A glutamate on a helix, with a lysine right beside it, lies at the center of this site on DNA-directed RNA polymerase subunit omega from Sulfurovum sp. The binder is an antibody Fv. All structures and outcomes here come from computation, and none from experiment.

Target sequence: MRTEQLTAKAMEKVNFDKYLLANAVGKRAEKIANGAEVLLDYDTSGMKYTDIALREIAEGKITVSLEG

Starting design: VH: EVQLVQSGAEVKKPGASVKVSCKASGYTFTKFAVHWVRQAPGQGLEWIGGIILFNGRLFYRRKFQGRVTMTADTSTSTVYMELSSLRSEDTAVYYCARLNPGGEGLDYWGQGTLVTVSS VL: DVQVTQSPSSLSASVGDRVTITCRSSESVTSYFGNNYLSWYLHKPGKAPQLLIYEASTRASGVPDRFSGSGSGTDFTLTISSLQPEDFATYYCQQGKDGPPTFGQGTKVEIK

Folding the sequences together gives this model.
């Protein structure tokens, strides 16, 4: 998935709320940096934690609550 | 089923080293972090350090820096903790534990390894 | 290092009692993004610790719903709504936000 398609898909998951997306990416990237299981099923070596988190959200591996 | 199986009890003299193994099974070893925690007699739990298997990143508590080495062997799904220059206050039960896949909390623990340091 | 302090250090209770244990950290363990790096463990002599609660309020798999966690920032609470015979143990909180993870000194819950 290309970077521009990735961002667009992630925005769809948060009903186009860019602040919710930024917070969700930050929350998840912290966990990955702490050693959380990466939920992508392909090689992520060399990726920044925030890029991994964004892909996880875009691919539906992480659910972001729209109610809060 | 997730299991962490540790090596057996050890008796050591002051100044020696000990290497405790922790063999993991039931999950994808290289996707998780493993931490080491000890409990000395009559004391609470004390974190020693950890290793993120995904990238090999090591974390040691400053008190143990220079005396502890943590390694992993991915071919056997085993982590090791070596503690050198042993003192009597290092007498404790040593645990390995897996970091929760969500990145916080230690969800599965080894059975513990008693290390006794006596003169 | 972030210090975490539990209260009380010990308590006596009967089966069926509501038990509350508090954990206070010397610094906030809630990140800028809202993650709570606070977990609770149960520890019985001769056994490995058991994770009860992680992220301040999420029950670990297989943990009965009588265990609940709450709090944010520096103040956290573990509640056992109706104490059972198997709940007599020592309970530890642990912070994991900054620096080395640190455990509270423990709270021993004893039969009255």
């Amino acid at each position: 998935m290309r970077t521009e398609q990735l961002t667009a898909k992630a925005m769809e998951k948060v009903n186009f709320d860019k602040y919710l997306l930024a917070n969700a990416v930050g929350k998840r990237a912290e966990k990955i940096a702490n050693g959380a299981e990466v939920l992508l099923d392909y090689d992520t070596s060399g990726m920044k934690y925030t890029d991994i988190a964004l892909r996880e959200i875009a691919e539906g591996k992480i659910t972001v609550s729209l109610e809060g | 089923e997730v299991q962490l199986v540790q090596s057996g009890a050890e008796v050591k003299k002051p100044g020696a080293s000990v290497k405790v193994s922790c063999k993991a099974s039931g999950y994808t070893f290289t996707k998780f972090a493993v931490h080491w925690v000890r409990q000395a007699p009559g004391q609470g739990l004390e974190w020693i350090g950890g290793i993120i298997l995904f990238n090999g990143r090591l974390f040691y508590r400053r008190k143990f820096q220079g005396r502890v080495t943590m390694t992993a062997d991915t071919s056997t799904s085993t982590v090791y903790m070596e503690l050198s220059s042993l003192r009597s206050e290092d007498t404790a039960v040593y645990y390995c534990a897996r970091l929760n896949p969500g990145g916080e909390g230690l969800d599965y623990w080894g059975q513990g390894t008693l290390v006794t340091v006596s003169s | 290092d972030v210090q975490v302090t539990q209260s009380p250090s010990s308590l006596s209770a009967s089966v069926g009692d509501r038990v509350t244990i508090t954990c206070r950290s010397s610094e906030s363990v809630t990140s800028y993004f809202g993650n709570n790096y606070l977990s609770w463990y149960l520890h019985k002599p001769g056994k490995a610790p058991q994770l009860l609660i992680y992220e301040a309020s999420t029950r670990a798999s297989g943990v009965p719903d009588r265990f609940s966690g709450s709090g944010s920032g520096t103040d956290f609470t573990l509640t056992i709504s109706s104490l059972q015979p198997e709940d007599f143990a020592t309970y530890y909180c642990q912070q994991g936000k900054d620096g080395p993870p640190t455990f509270g000194q423990g709270t021993k819950v004893e039969i009255k």

Binder residues carry H: for the heavy chain or L: for the light chain, and target residues have no prefix. Numbering runs sequentially along each chain and follows no antibody scheme.

The glutamate is E30 and its neighbor is K31. At the start, CDR-L1 lies along their helix, L:E55 forms a salt bridge with K31, and the heavy chain meets the following loop at G35 and E37. Each trial edits the parent sequence, meaning the best design so far.

Q: In CDR-L1, L:F33 rests against G26, K27 and E30 and makes a backbone hydrogen bond to N23. Is L:F33Y predicted to be the better binder?

A: No, it is predicted to be comparable, and the parent sequence stays. Tyrosine covers the same residues and touches N23 without the hydrogen bond. The added hydroxyl seems to be tolerated without bringing any benefit.

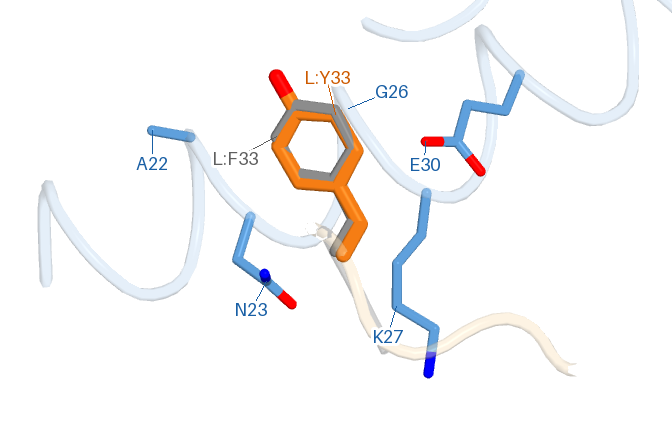
L:F33Y, with the old side chain in gray, the new one in orange, and target residues A22, N23, G26, K27 and E30 in blue. Only one of the repeated predictions is pictured each time, with dashes for its possible hydrogen bonds; the text follows the consensus of the predictions, so the two can differ.

Q: L:Y37, also in CDR-L1, hydrogen-bonds to E30 and leans on K31. Is L:Y37D worth pursuing for binding?

A: No, it is predicted to bind worse, and no reliable bound arrangement emerges. Aspartate probably costs the ring's packing while bringing a negative charge near E30.

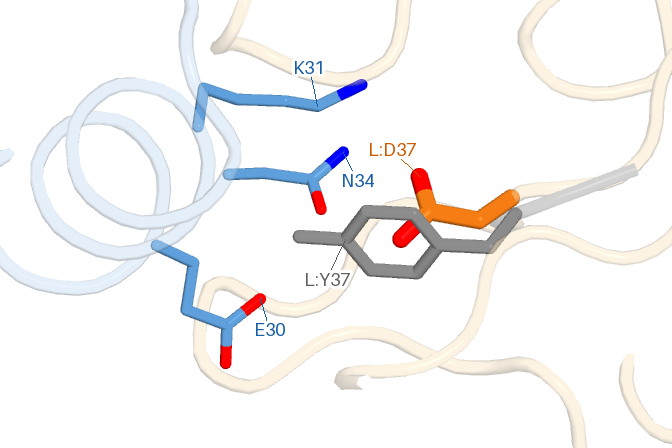
L:Y37D laid onto the earlier design's pose, beside E30, K31 and N34.

Q: L:F33S removes the ring that lies over G26, K27 and E30. Which is expected to bind more tightly, the variant or the parent sequence?

A: The parent sequence. The variant cannot be placed on the target with confidence. Because G26 has no side chain, it likely leaves a shallow hollow that a ring can cover and serine cannot.

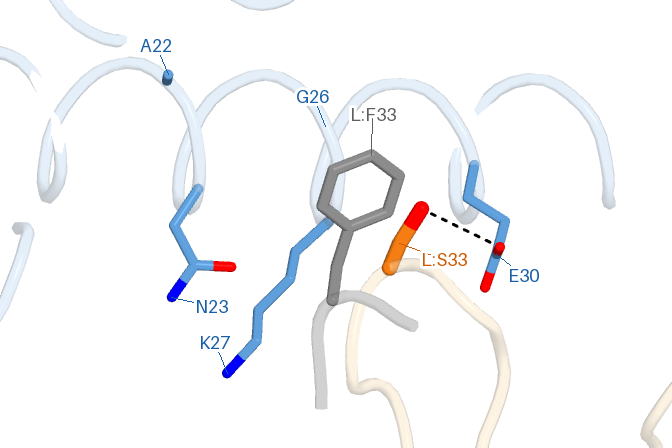
L:F33S with A22, N23, G26, K27 and E30.

Q: L:Y32 in CDR-L1 only grazes E30. Does L:Y32S improve predicted binding?

A: No, the two come out about the same, so tyrosine stays. Serine makes no lasting contact with the target, which suggests that this ring contributes little, unlike its neighbor.

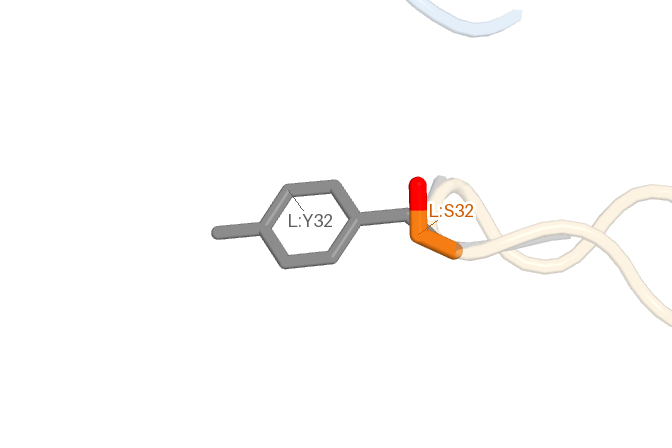
L:Y32S, with no target residue near enough to be drawn.

Q: H:F32 in CDR-H1 sits against E37 in the target's loop. Is H:F32W an edit worth keeping?

A: No, modelled binding is worse, and the variant's placement is uncertain. The larger indole may not fit where a phenyl ring does.

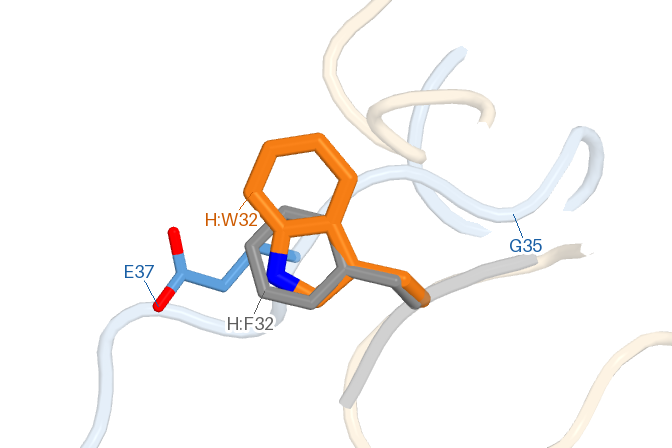
H:F32W overlaid on the earlier design's pose, with G35 and E37.

Q: L:F33Q puts a long polar side chain in place of the ring over G26, K27 and E30. Does the prediction favor the variant or the parent sequence?

A: It favors the parent sequence, and the variant finds no dependable pose. Glutamine has more reach than serine, but presumably lacks the flat, nonpolar face this patch suits.

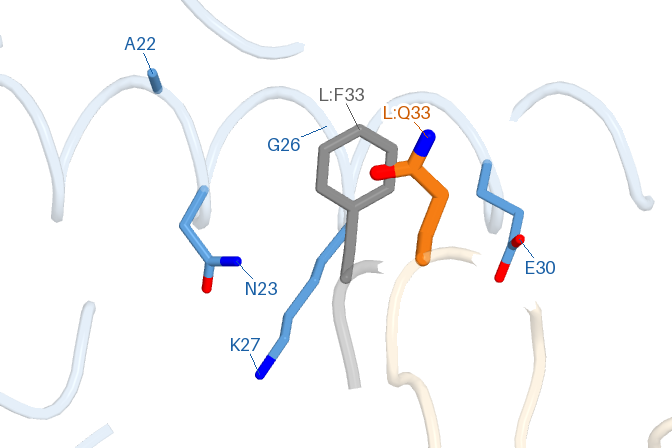
L:F33Q near A22, N23, G26, K27 and E30.

Q: L:F33T trades that same ring on the helix for a short, branched side chain. Is this predicted to be the better binder?

A: No, it is predicted to be worse, with no clear docking arrangement. Serine, glutamine and threonine all fall short while tyrosine holds level, which points to a preference for an aromatic ring.

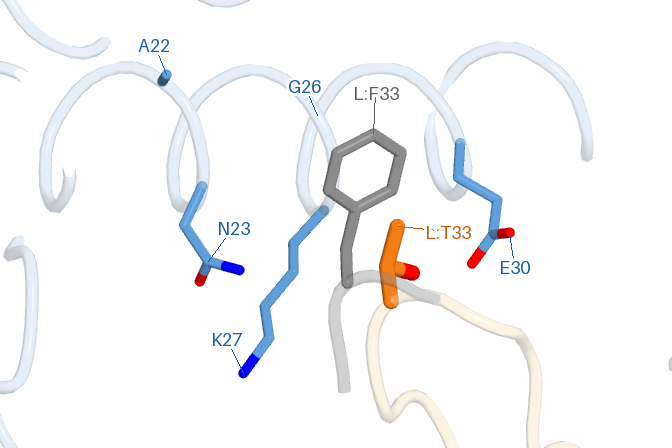
L:F33T alongside A22, N23, G26, K27 and E30.

Q: L:N35 in CDR-L1 hydrogen-bonds to E30 and the backbone of K27, and nestles against K27 and K31. Is L:N35Y worth pursuing?

A: No, it is expected to bind worse, and its contacts cannot be assigned reliably. A small amide can make hydrogen bonds close to the helix, where tyrosine is probably too bulky.

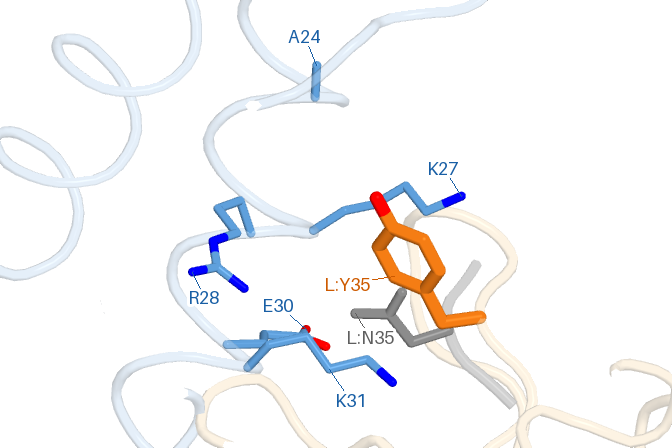
L:N35Y laid onto the earlier design's pose, among A24, K27, R28, E30 and K31.

Q: H:L99 in CDR-H3 lies against G35. Between H:L99F and the parent sequence, which has the tighter computed binding?

A: The parent sequence does. The variant has no well-defined pose. Glycine allows a close approach to the target's backbone, and a rigid ring may crowd a space that leucine already fills.

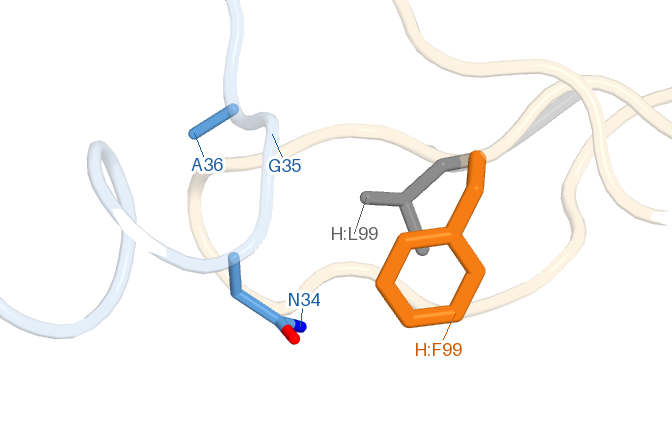
H:L99F superimposed on the earlier design's pose, with N34, G35 and A36.

Q: H:G103 in CDR-H3 brushes K31, N34 and A36. Is H:G103D predicted to bind better?

A: No, it is predicted to bind worse and yields no trustworthy complex. Aspartate could in principle pair with K31, but the loop may need glycine's small size or backbone freedom.

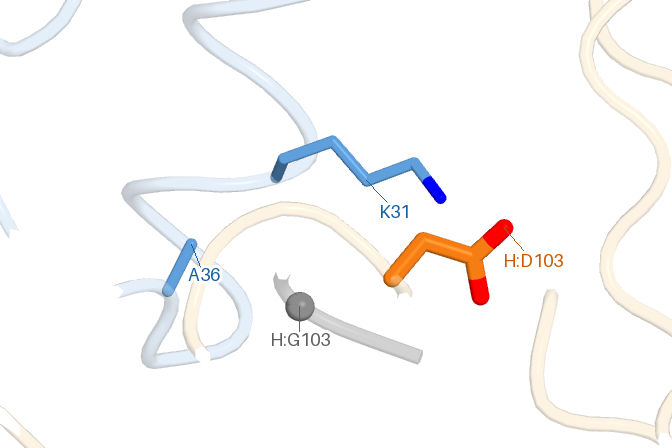
H:G103D placed on the earlier design's pose, near K31 and A36.

Q: L:Y37W replaces the tyrosine that hydrogen-bonds to E30 and rests on K31. Is it worth pursuing for binding?

A: Yes, it is predicted to bind far better, and it becomes the parent sequence. Tryptophan spreads across E30, K31 and N34, though without tyrosine's hydrogen bond. K31 also changes partners: it gains packing and a salt bridge with H:E104, and loses its salt bridge with L:E55 and its packing with L:N35.

The broader ring probably covers this helix face more fully, which also fits the poor result with aspartate. The rearrangement around K31 may supply part of the gain.

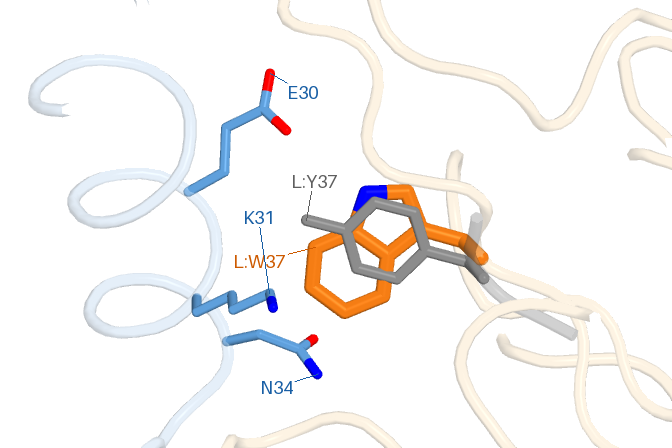
L:Y37W with E30, K31 and N34.

Q: In the new parent sequence, L:N35 still touches K27 and hydrogen-bonds to its backbone and to E30. Which is expected to bind more tightly, L:N35W or the parent sequence?

A: The parent sequence, by a wide margin. The variant cannot be positioned with any certainty. As with tyrosine here, a large ring likely crowds the helix while giving up the amide's hydrogen bonds.

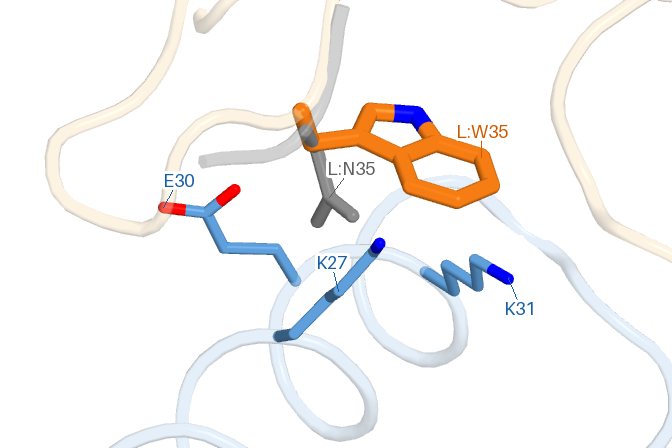
L:N35W beside K27, E30 and K31.

Q: L:P101 in CDR-L3 has no consistent contact with the target. Is L:P101M predicted to be the better binder?

A: Yes, it is predicted to be better, and it joins L:Y37W in the parent sequence. Methionine makes no stable target contact either. Elsewhere, L:W37 gains a hydrogen bond to E30, the salt bridge between L:E55 and K31 returns, and N34 gains a backbone hydrogen bond from L:G99 while losing one from H:G103.

The effect appears to be indirect. Replacing proline may let CDR-L3 and its neighbors settle differently, although the contacts do not establish the cause.

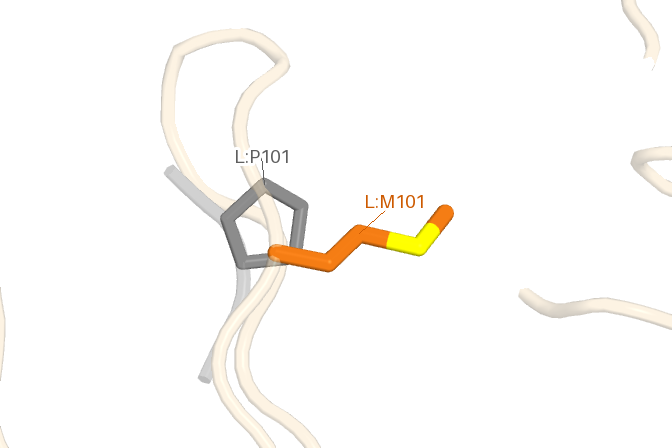
L:P101M, with no target residue close enough to show.

Q: L:G99 in CDR-L3 now hydrogen-bonds to N34 through its backbone. Is L:G99K worth taking forward?

A: Not for binding, which is predicted to be about the same, so glycine stays. Lysine also hydrogen-bonds to N34, and H:G103 regains its backbone bond there. However, the hydrogen bonds from H:R57 to the A33 backbone and from L:W37 to E30 disappear. The gains and losses plausibly cancel.

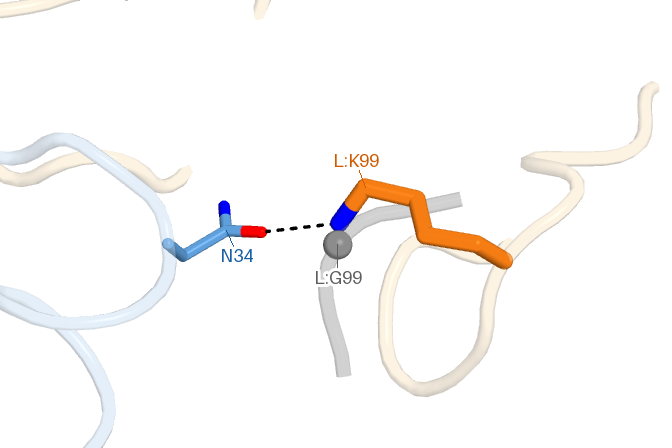
L:G99K near N34, with the old binder laid onto the new pose.

Q: L:N35T swaps out the amide that bonds to E30 and the K27 backbone. Which has the tighter modelled binding, the variant or the parent sequence?

A: Neither; they look equivalent, and asparagine stays. Threonine only skims K27, E30 and K31, L:F33 loses its backbone bond to N23, and L:D98 comes near the like charge of E30. In exchange, H:K31 hydrogen-bonds to the backbone of target residue L40, and H:F54 meets the target's I52.

These heavy-chain contacts may offset the losses. Since threonine is tolerated where tyrosine and tryptophan are not, small size seems to matter more here than asparagine's particular bonds.

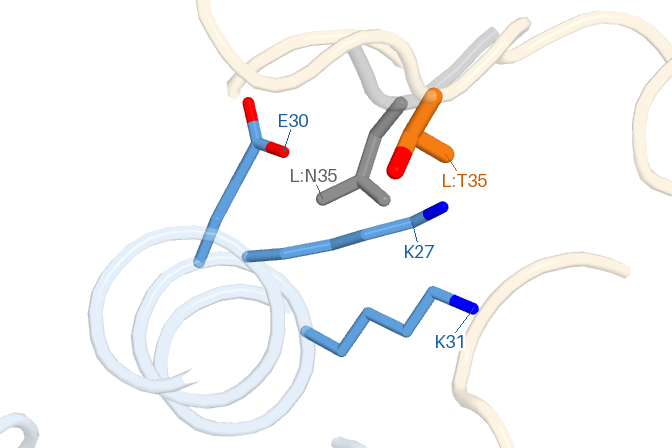
L:N35T with K27, E30 and K31.

The best design overall carries L:Y37W and L:P101M. It is predicted to bind far better than the starting design, with moderate confidence in its modelled interface.

Final design: VH: EVQLVQSGAEVKKPGASVKVSCKASGYTFTKFAVHWVRQAPGQGLEWIGGIILFNGRLFYRRKFQGRVTMTADTSTSTVYMELSSLRSEDTAVYYCARLNPGGEGLDYWGQGTLVTVSS VL: DVQVTQSPSSLSASVGDRVTITCRSSESVTSYFGNNWLSWYLHKPGKAPQLLIYEASTRASGVPDRFSGSGSGTDFTLTISSLQPEDFATYYCQQGKDGPMTFGQGTKVEIK

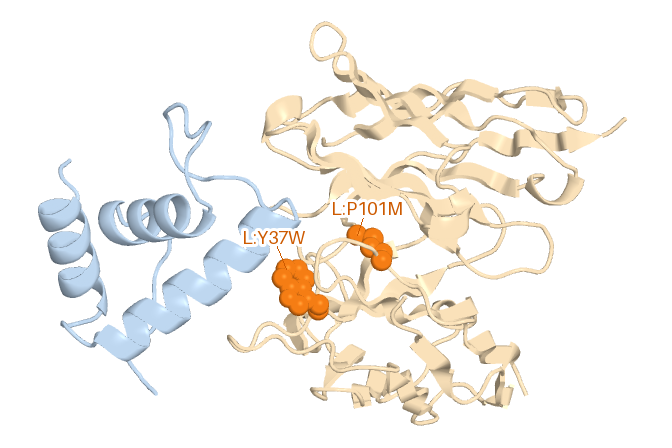
The whole final complex, with the target in pale blue, the binder in pale orange, and the side chains changed by L:Y37W and L:P101M as orange spheres.

What, then, does this target want from a binder? The predictions favor aromatic cover along its helix: tryptophan at L:37 over E30, K31 and N34, and phenylalanine or tyrosine at L:33 over G26 and K27. Between them they favor a compact residue at L:35, either asparagine or threonine. Away from direct contact, they prefer methionine to proline at L:101.

Polar partners surround these rings in the favored model. L:S31, L:N35 and L:W37 hydrogen-bond to E30, the acidic L:E55 and H:E104 pair with K31, and the L:G99 backbone meets N34. The heavy chain holds the target's loop with H:L99 on G35 and with H:F32 and the H:P101 backbone on E37, while H:N55 and H:R57 bond to Y49 and the A33 backbone.

The predictions argue against nonaromatic polar residues at L:33, large rings at L:35, aspartate at L:37 or H:103, and extra bulk at H:32 or H:99. Among the positions tried, a larger ring improves predicted binding only at L:37.